# Fitting a nanobody to a strand of Cdkl2

One leucine stands out at this site on Cdkl2 from Acrasis kona. It begins a strand that continues with a glutamine and three positively charged residues, and our starting nanobody touches it with three separate side chains. Every structure and binding outcome here comes from computation, and none has been measured.

The target, possibly a single domain of the protein: MKRIFTVIDLRVNHDKEIPLRADVRLENHRWEATSSRNDILSVSLKPGMQPGVKYPNHNATFVCRGLRAGQATVTFVYRLPNDTVELQKRRVIFNVLNK

The starting nanobody: QVQLVESGGGLVQPGGSLRLSCAASGSTFNGILMGWYRQAPGKQRELVAHITRSGGTYYADSVKGRFTISRDNAKNTVYLQMNSLKPEDTAVYYCNEFRLRPESDGDYVLNKDPSWGQGTQVTVSS

Computed backbone of the complex, before any changes:
Amino acid sequence: MKRIFTVIDLRVNHDKEIPLRADVRLENHRWEATSSRNDILSVSLKPGMQPGVKYPNHNATFVCRGLRAGQATVTFVYRLPNDTVELQKRRVIFNVLNK
Amino acid sequence: QVQLVESGGGLVQPGGSLRLSCAASGSTFNGILMGWYRQAPGKQRELVAHITRSGGTYYADSVKGRFTISRDNAKNTVYLQMNSLKPEDTAVYYCNEFRLRPESDGDYVLNKDPSWGQGTQVTVSS
């Protein structure tokens, strides 16, 4: 059972970690993330959280940082590198709040 | 519902080749991810190769360079070309298909339970 992230409130200059689990049936697939508004909310992969391709579990943790008050959507997709087919898709809406 | 029918198995000497086919049918067939698995007697079923609808592929290390997965989307058929066969490749080969399961607001994941074919026997013996 995977948690579905829909809406998160996040203060400016605070971080929220979003853990995403690999599918053990799928090797070399990885999570990728994009923000709809990089000026409102940045997203980056937490260093050292994706082991090499020889491990069956490529869990990922993304760090989402609030930059400016507003709303942004982060989209996570799980796919083979360079493949256009997305085998999982998750979205999280961030309401970035002052203070 | 989805029906998957494997064919092309048989008896072959080491170093030989076989080509397996998996024909898919059914009103719910999607083909987003299809794969070949194999199970030898007394062993767990293991992934051999899989292919996405756009042609992205993965191969188990034990078959890389010897086996090629491919697909014909017009025929809803996936293939496994097996070259340089070894006795260790002896197994029942199964085709499967995963489908996307929608979640809220247009999110989706792979379903837990793929559709499976009945299998085709491959025997490599000298």
């Amino acid at each position: 059972m995977k948690r579905i992230f829909t809406v998160i409130d996040l203060r400016v200059n605070h971080d929220k970690e979003i853990p995403l689990r690999a599918d053990v049936r799928l090797e070399n697939h990885r999570w990728e993330a994009t923000s709809s508004r990089n000026d409102i909310l940045s997203v980056s992969l937490k260093p050292g959280m994706q082991p090499g391709v020889k491990y069956p579990n490529h869990n990922a943790t993304f760090v989402c940082r609030g930059l400016r008050a507003g709303q942004a959507t982060v989209t996570f997709v799980y796919r083979l590198p360079n493949d256009t087919v997305e085998l999982q898709k998750r979205r999280v809406i961030f309401n970035v709040l002052n203070k | 519902q989805v029906q998957l029918v494997e064919s092309g198995g048989g008896l072959v000497q080491p170093g030989g080749s076989l080509r397996l086919s998996c024909a898919a049918s059914g009103s719910t067939f999607n083909g987003i991810l299809m794969g070949w698995y194999r199970q030898a007697p007394g062993k767990q079923r293991e992934l051999v190769a899989h292919i996405t609808r756009s042609g992205g592929t993965y191969y188990a290390d034990s078959v890389k360079g010897r086996f090629t997965i491919s697909r014909d989307n017009a025929k809803n058929t996936v293939y496994l070309q097996m070259n340089s066969l070894k006795p260790e490749d002896t197994a029942v080969y199964y085709c499967n298909e995963f489908r996307l399961r929608p979640e809220s607001d247009g999110d989706y994941v792979l379903n837990k339970d793929p559709s499976w074919g009945q299998g085709t026997q491959v025997t490599v013996s000298s």

Residues are numbered sequentially along each chain, without an antibody numbering scheme. The binder's CDR3 follows the target strand from that leucine, L87, to R91, while CDR1 and CDR2 meet neighboring loops. Each round modifies the running best, initially the starting nanobody.

## CDR3 along the basic strand

Round 1 tries E103M, yielding a binder predicted to grip about as firmly as the starting design. The glutamate in CDR3 forms a salt bridge with target R90, whereas methionine simply rests against the arginine. Nonpolar contact can apparently stand in for the charge pair, but the starting design stays.

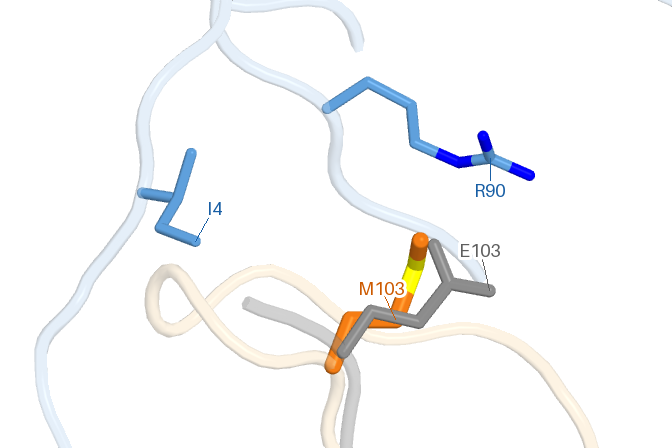
E103M near target I4 and R90, with the old side chain in gray, the new one in orange and target residues in blue. In every panel, a dashed line is a polar contact in that particular model; the text goes by what most predictions agree on, which may be fewer bonds.

Round 2 pairs L100T with V109S, and computed binding is better. The smaller threonine gives up most of the leucine's contact with target L87, while serine trades valine's packing against target Q88 for a hydrogen bond to R90. Nearby, binder I32 reaches L87, though binder L110 loses its backbone hydrogen bond there. Neither substitution can take sole credit, and both are carried forward.

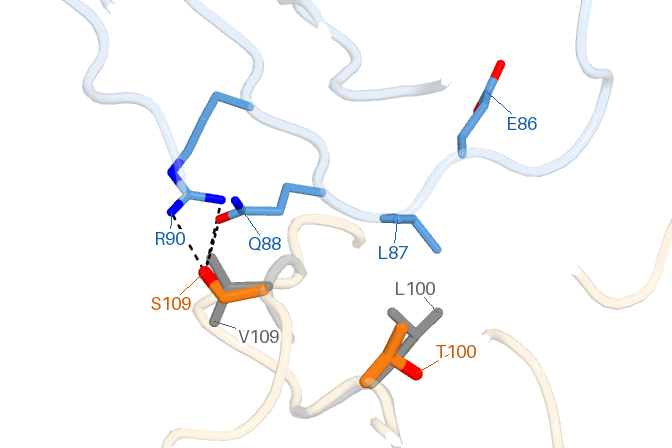
V109S and L100T beside target E86, L87, Q88 and R90.

Round 3 brings D107Y and S109G, and predicted affinity drops sharply. Binder D107 had lain against target K89 and R90, holding R91 by a salt bridge and a hydrogen bond to its backbone. Tyrosine removes the charge, and glycine removes the hydroxyl that reached R90. The variant cannot be placed reliably, so its new contacts are unknown.

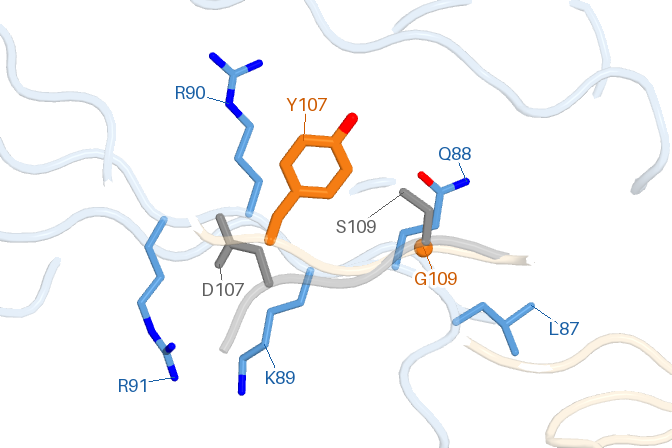
D107Y and S109G along target L87 through R91.

In round 4, the D105H and G106A variant is expected to bind far more weakly than the running best. Binder D105 had touched target F5 and hydrogen-bonded to R91 through its own backbone, while G106 only grazed K89 and R91. No dependable complex emerges. Perhaps this turn needs glycine's flexibility, though histidine could also be responsible.

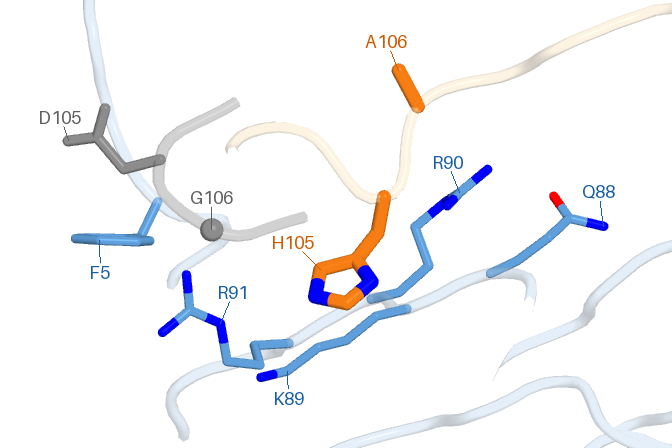
D105H and G106A, laid onto the earlier design's pose, near target F5 and Q88 through R91.

With I32P and G106E in round 5, the binder likely ranks below the running best. In CDR1, proline keeps isoleucine's contact with target L87 but loses V85. The glutamate gains salt bridges to target K89 and R91, while binder D105 loses its backbone hydrogen bond to R91. Adding attractive charge pairs does not guarantee a better overall prediction.

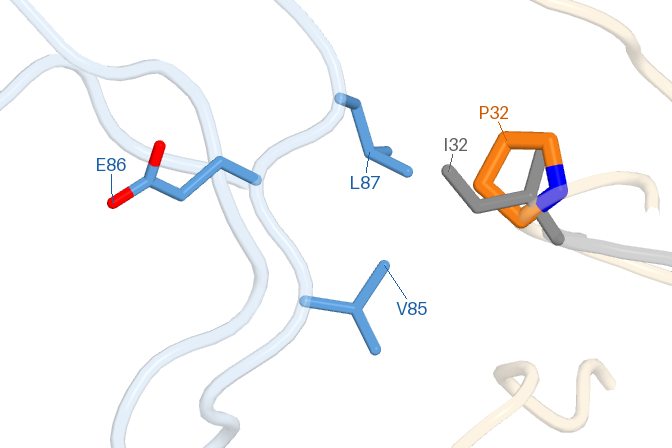
I32P beside target V85, E86 and L87.

## The CDR2 face and the middle of the strand

Round 6 makes Y58F, and the modelled grip is about as firm as before. Both rings lie against target E27 and N28, suggesting that the hydroxyl of this CDR2 tyrosine contributes little. The running best keeps its tyrosine.

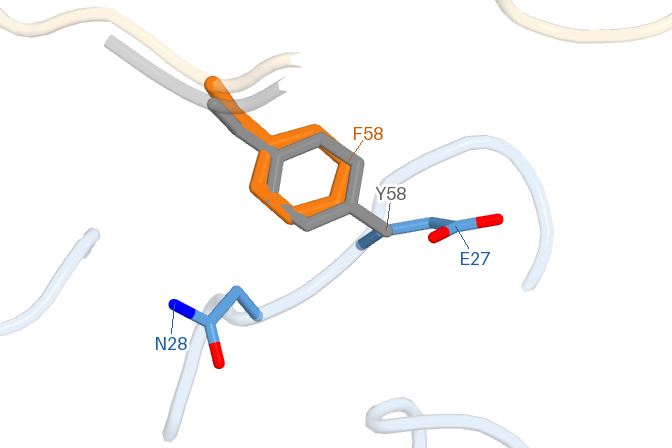
Y58F against target E27 and N28.

Round 7 combines H50Q and Y108D, with far worse computed binding. Binder H50 had touched target L80. Binder Y108 had stretched along E86 through K89, with hydrogen bonds involving the backbone at E86, K89 and R90. No trustworthy pose is found. Aspartate might seem suited to a basic strand, but it offers little of the ring's broad surface, one plausible cause.

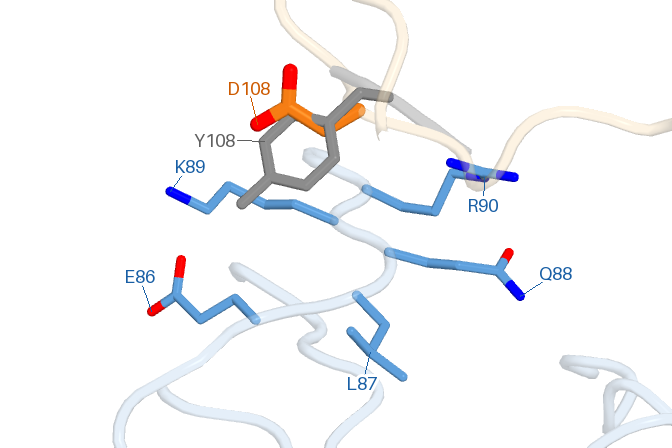
Y108D beside target E86 through R90.

Round 8 tests Y108A with L110Y, and predicted affinity falls steeply. Alanine strips away the same ring, while a bulkier tyrosine replaces the leucine nestled against target L26 and L87. Again the binder's position is uncertain. Lost surface at one position and crowding at the other are both possible explanations.

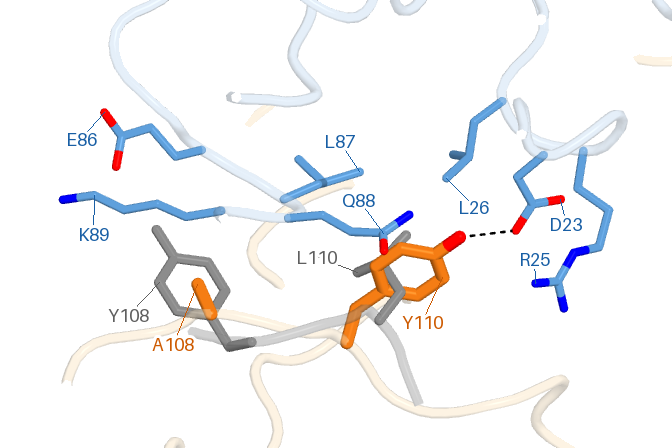
L110Y and Y108A near target D23, R25, L26 and E86 through K89.

The round 9 variant, E103W with G106W, will presumably bind much more weakly. In the running best, binder E103 only brushes target R90, and G106 makes slight contact with K89 and R91. Two tryptophans may be more than this loop can accommodate, but without a credible pose that remains a guess.

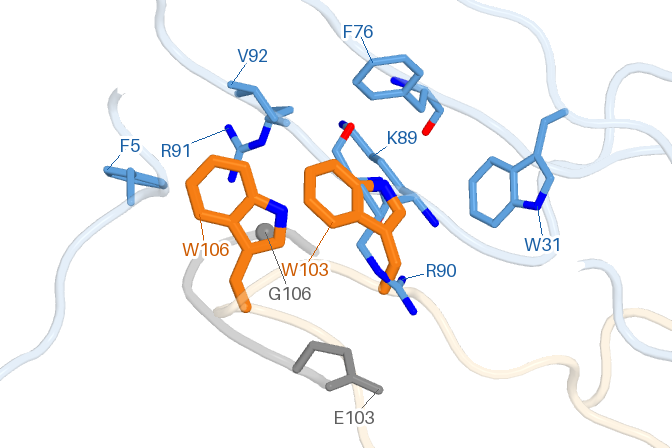
E103W and G106W, laid onto the earlier design's pose, with target F5, W31, F76 and K89 through V92.

## Contacts flanking the strand

With I32M in round 10, the binder is predicted to rank below the running best. Isoleucine sits snugly against target V85 and L87, whereas methionine only skims V85, E86 and L87. Other contacts shift, and binder S109 loses its bond to R90. Since this substitution comes alone, it suggests that the patch prefers isoleucine's compact, branched shape to a flexible chain.

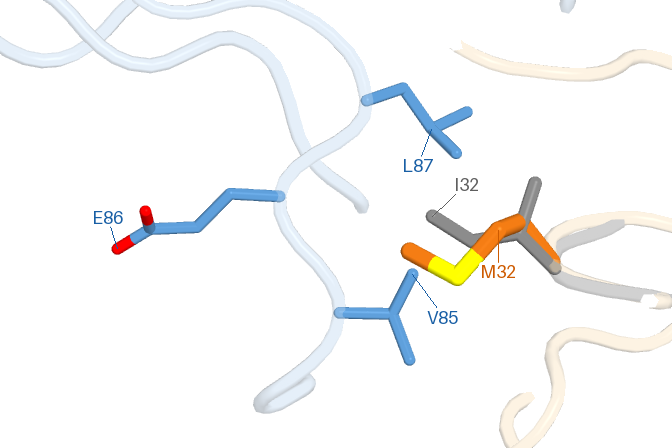
I32M next to target V85, E86 and L87.

Round 11 introduces D105N, for a computed grip much like that of the running best. Asparagine preserves the contact with target F5 and the backbone bond to R91, adding contact with R3 and I4 and a hydrogen bond to the I4 backbone. Binder S109 meanwhile lets go of R90. The negative charge looks dispensable, but the substitution is not kept.

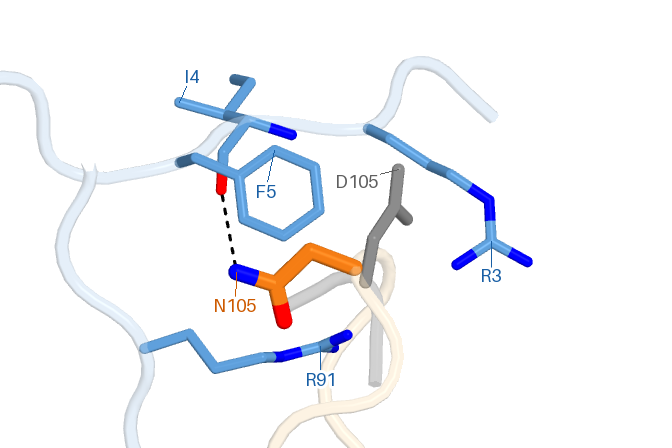
D105N near target R3, I4, F5 and R91.

Round 12 tries S109Y, and modelled binding is worse. Tyrosine hydrogen-bonds to target R90, as serine does, and also leans against it. The contacts do not explain the decline.

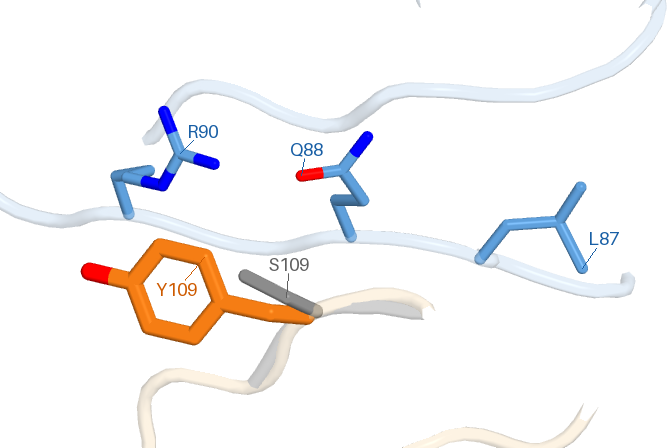
S109Y beside target L87, Q88 and R90.

## The E27 and N28 loop and the basic strand

Round 13 pairs Y58D with R101V, and predicted affinity improves. Where tyrosine only rested against target E27 and N28, aspartate also hydrogen-bonds to both backbones and to the N28 side chain. Binder position 101 has no steady target contact as either arginine or valine. The new bonds are an appealing explanation, but an indirect effect of the valine cannot be excluded. Both substitutions join the running best.

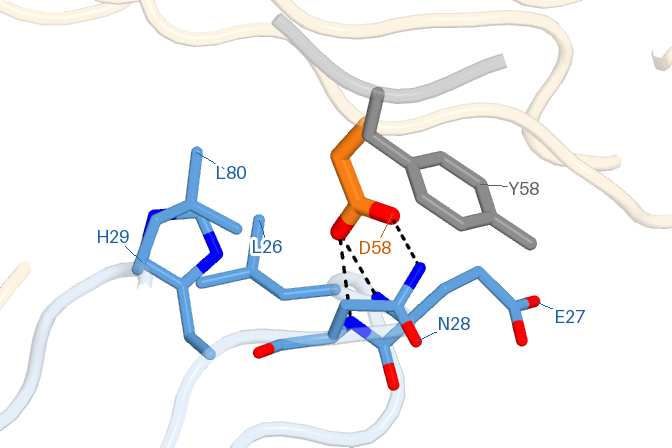
Y58D with target L26 through H29 and L80.

In round 14, the E103L variant is expected to bind more strongly. The glutamate by now hardly reaches target R3 or R90, while leucine settles against R90 and binder S109 gains a hydrogen bond to Q88. Arginine has a hydrocarbon stretch that leucine can cover. Methionine made a similar contact without a gain in round 1, so shape or the intervening substitutions may matter. L103 is carried forward.

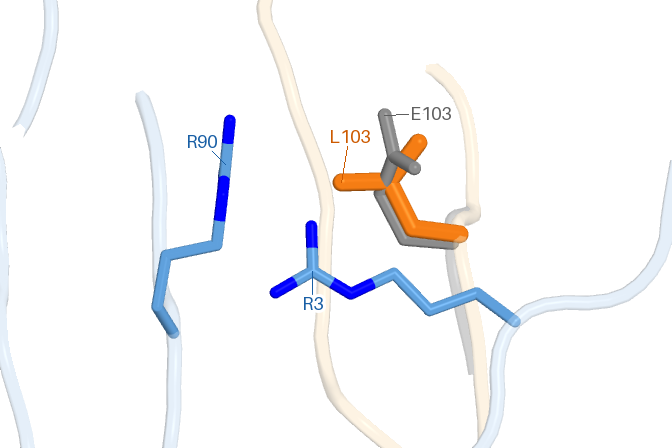
E103L near target R3 and R90.

With G106L and Y108R in round 15, the binder likely ranks far below the running best. Leucine adds bulk where glycine just grazed target K89 and R91, and arginine replaces the ring spanning E86 through K89. The prediction settles on no reliable arrangement. Placing a positive charge beside this basic strand may compound the loss of the ring.

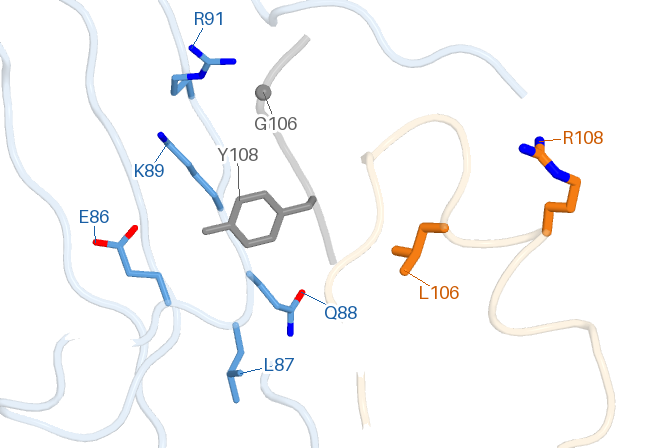
Y108R and G106L, laid onto the earlier design's pose, beside target E86 through K89 and R91.

Round 16 combines D58E and D107Y, giving a far weaker predicted grip. Glutamate retains the hydrogen bonds to target E27 and N28 and adds one to H29. Tyrosine lies along K89 through R91 and hydrogen-bonds to R91, but the salt bridge is gone, as is the backbone bond from binder D105 to R91. Those losses point toward position 107, although the pair is not separated.

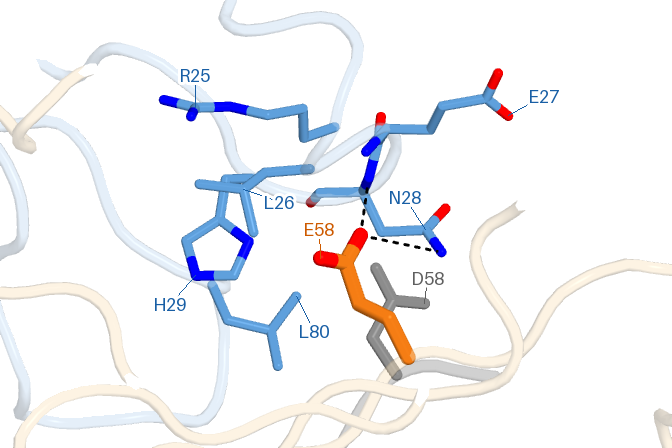
D58E with target R25 through H29 and L80.

Round 17 makes D58S, and computed binding is about equivalent. Serine keeps hydrogen bonds to target N28 and the E27 backbone but loses aspartate's packing, while binder L33 and L47 pick up contact with target L26. A small hydrogen-bonding residue seems sufficient here, even without a charge. D58 stays in the running best.

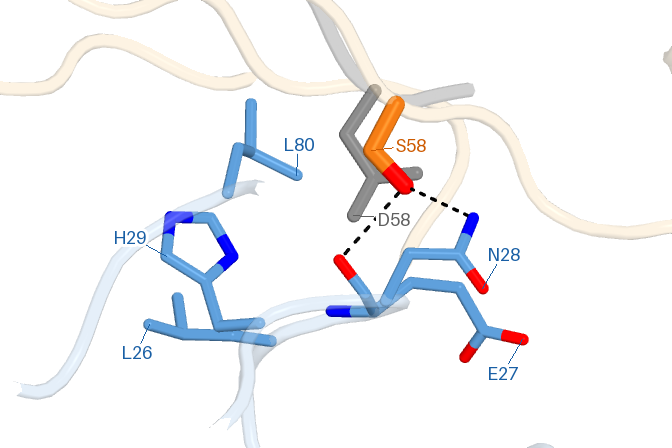
D58S beside target L26 through H29 and L80.

Round 18 tests T52Y in CDR2, and predicted affinity worsens. Threonine touches target D83 and V85 and hydrogen-bonds to D83. Tyrosine abandons D83, bonding to H29 and spreading over L80, V85 and L87. Binder D58 also loses its bonds to the E27 and N28 backbones, so the larger ring may disturb its neighbor's fit.

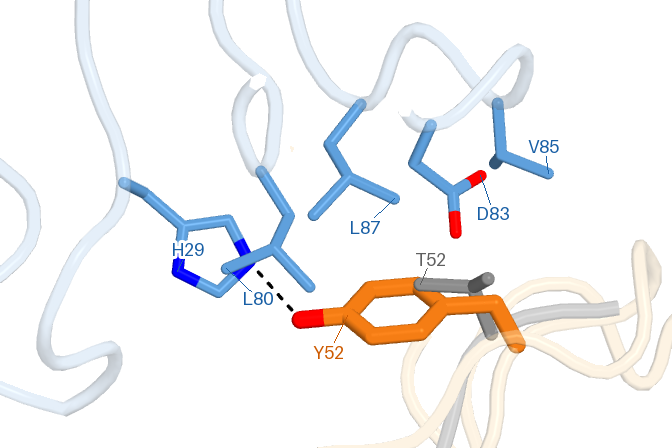
T52Y among target H29, L80, D83, V85 and L87.

The round 19 variant, F98S with D107V, will presumably bind far more weakly. Serine scarcely reaches target R25, against which the phenylalanine had rested, and binder K112 loses its backbone bond to that arginine. Valine touches R90 but gives up aspartate's salt bridge and hydrogen bond to R91. Both ends of the CDR3 interface loosen, and either could account for the decline.

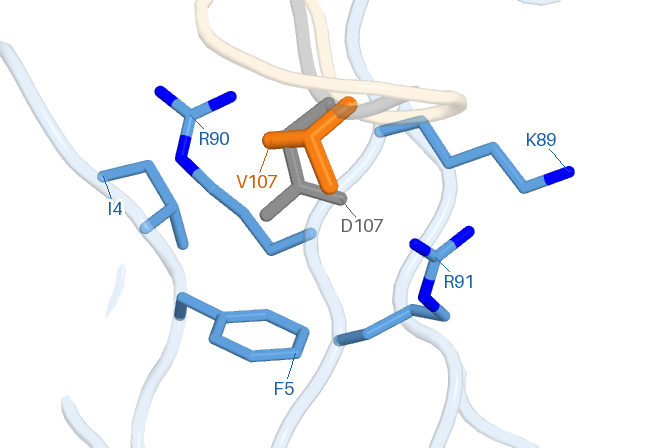
D107V near target I4, F5 and K89 through R91.

## What this surface asks of a binder

The best design overall is the one from round 14, carrying Y58D, L100T, R101V, E103L and V109S. It is predicted to bind far better than the starting nanobody, with a confidently modelled interface.

Its sequence: QVQLVESGGGLVQPGGSLRLSCAASGSTFNGILMGWYRQAPGKQRELVAHITRSGGTDYADSVKGRFTISRDNAKNTVYLQMNSLKPEDTAVYYCNEFRTVPLSDGDYSLNKDPSWGQGTQVTVSS

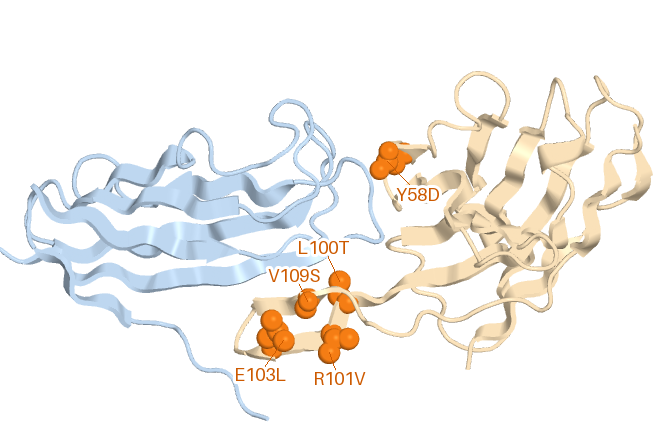
The final complex, with the target in pale blue, the binder in pale orange and side chains that differ from the start as orange spheres.

The predictions favor a CDR3 that follows the target strand closely, with binder D107 pairing its charge with R91, G106 leaving the turn uncluttered, and the Y108 ring lying along E86 through K89. Every variant that altered one of these three fared worse, usually by a wide margin, though each also carried a second substitution. Nearby, leucine at binder position 103 suits target R90, serine at 109 is preferred to tyrosine, and either aspartate or asparagine serves at 105.

Around target V85 and L87, the modelled interface relies on branched hydrophobic side chains, notably binder I32 and L110, while binder F98 covers target R25. In CDR2, it favors small hydrogen-bonding residues: T52 and S54 facing target D83, and aspartate or serine at 58 facing E27 and N28.

The predictions argue against tyrosine at binder positions 52 and 109, methionine at 32, and combinations that sacrifice D107, G106 or Y108, even when they offer new contacts in return.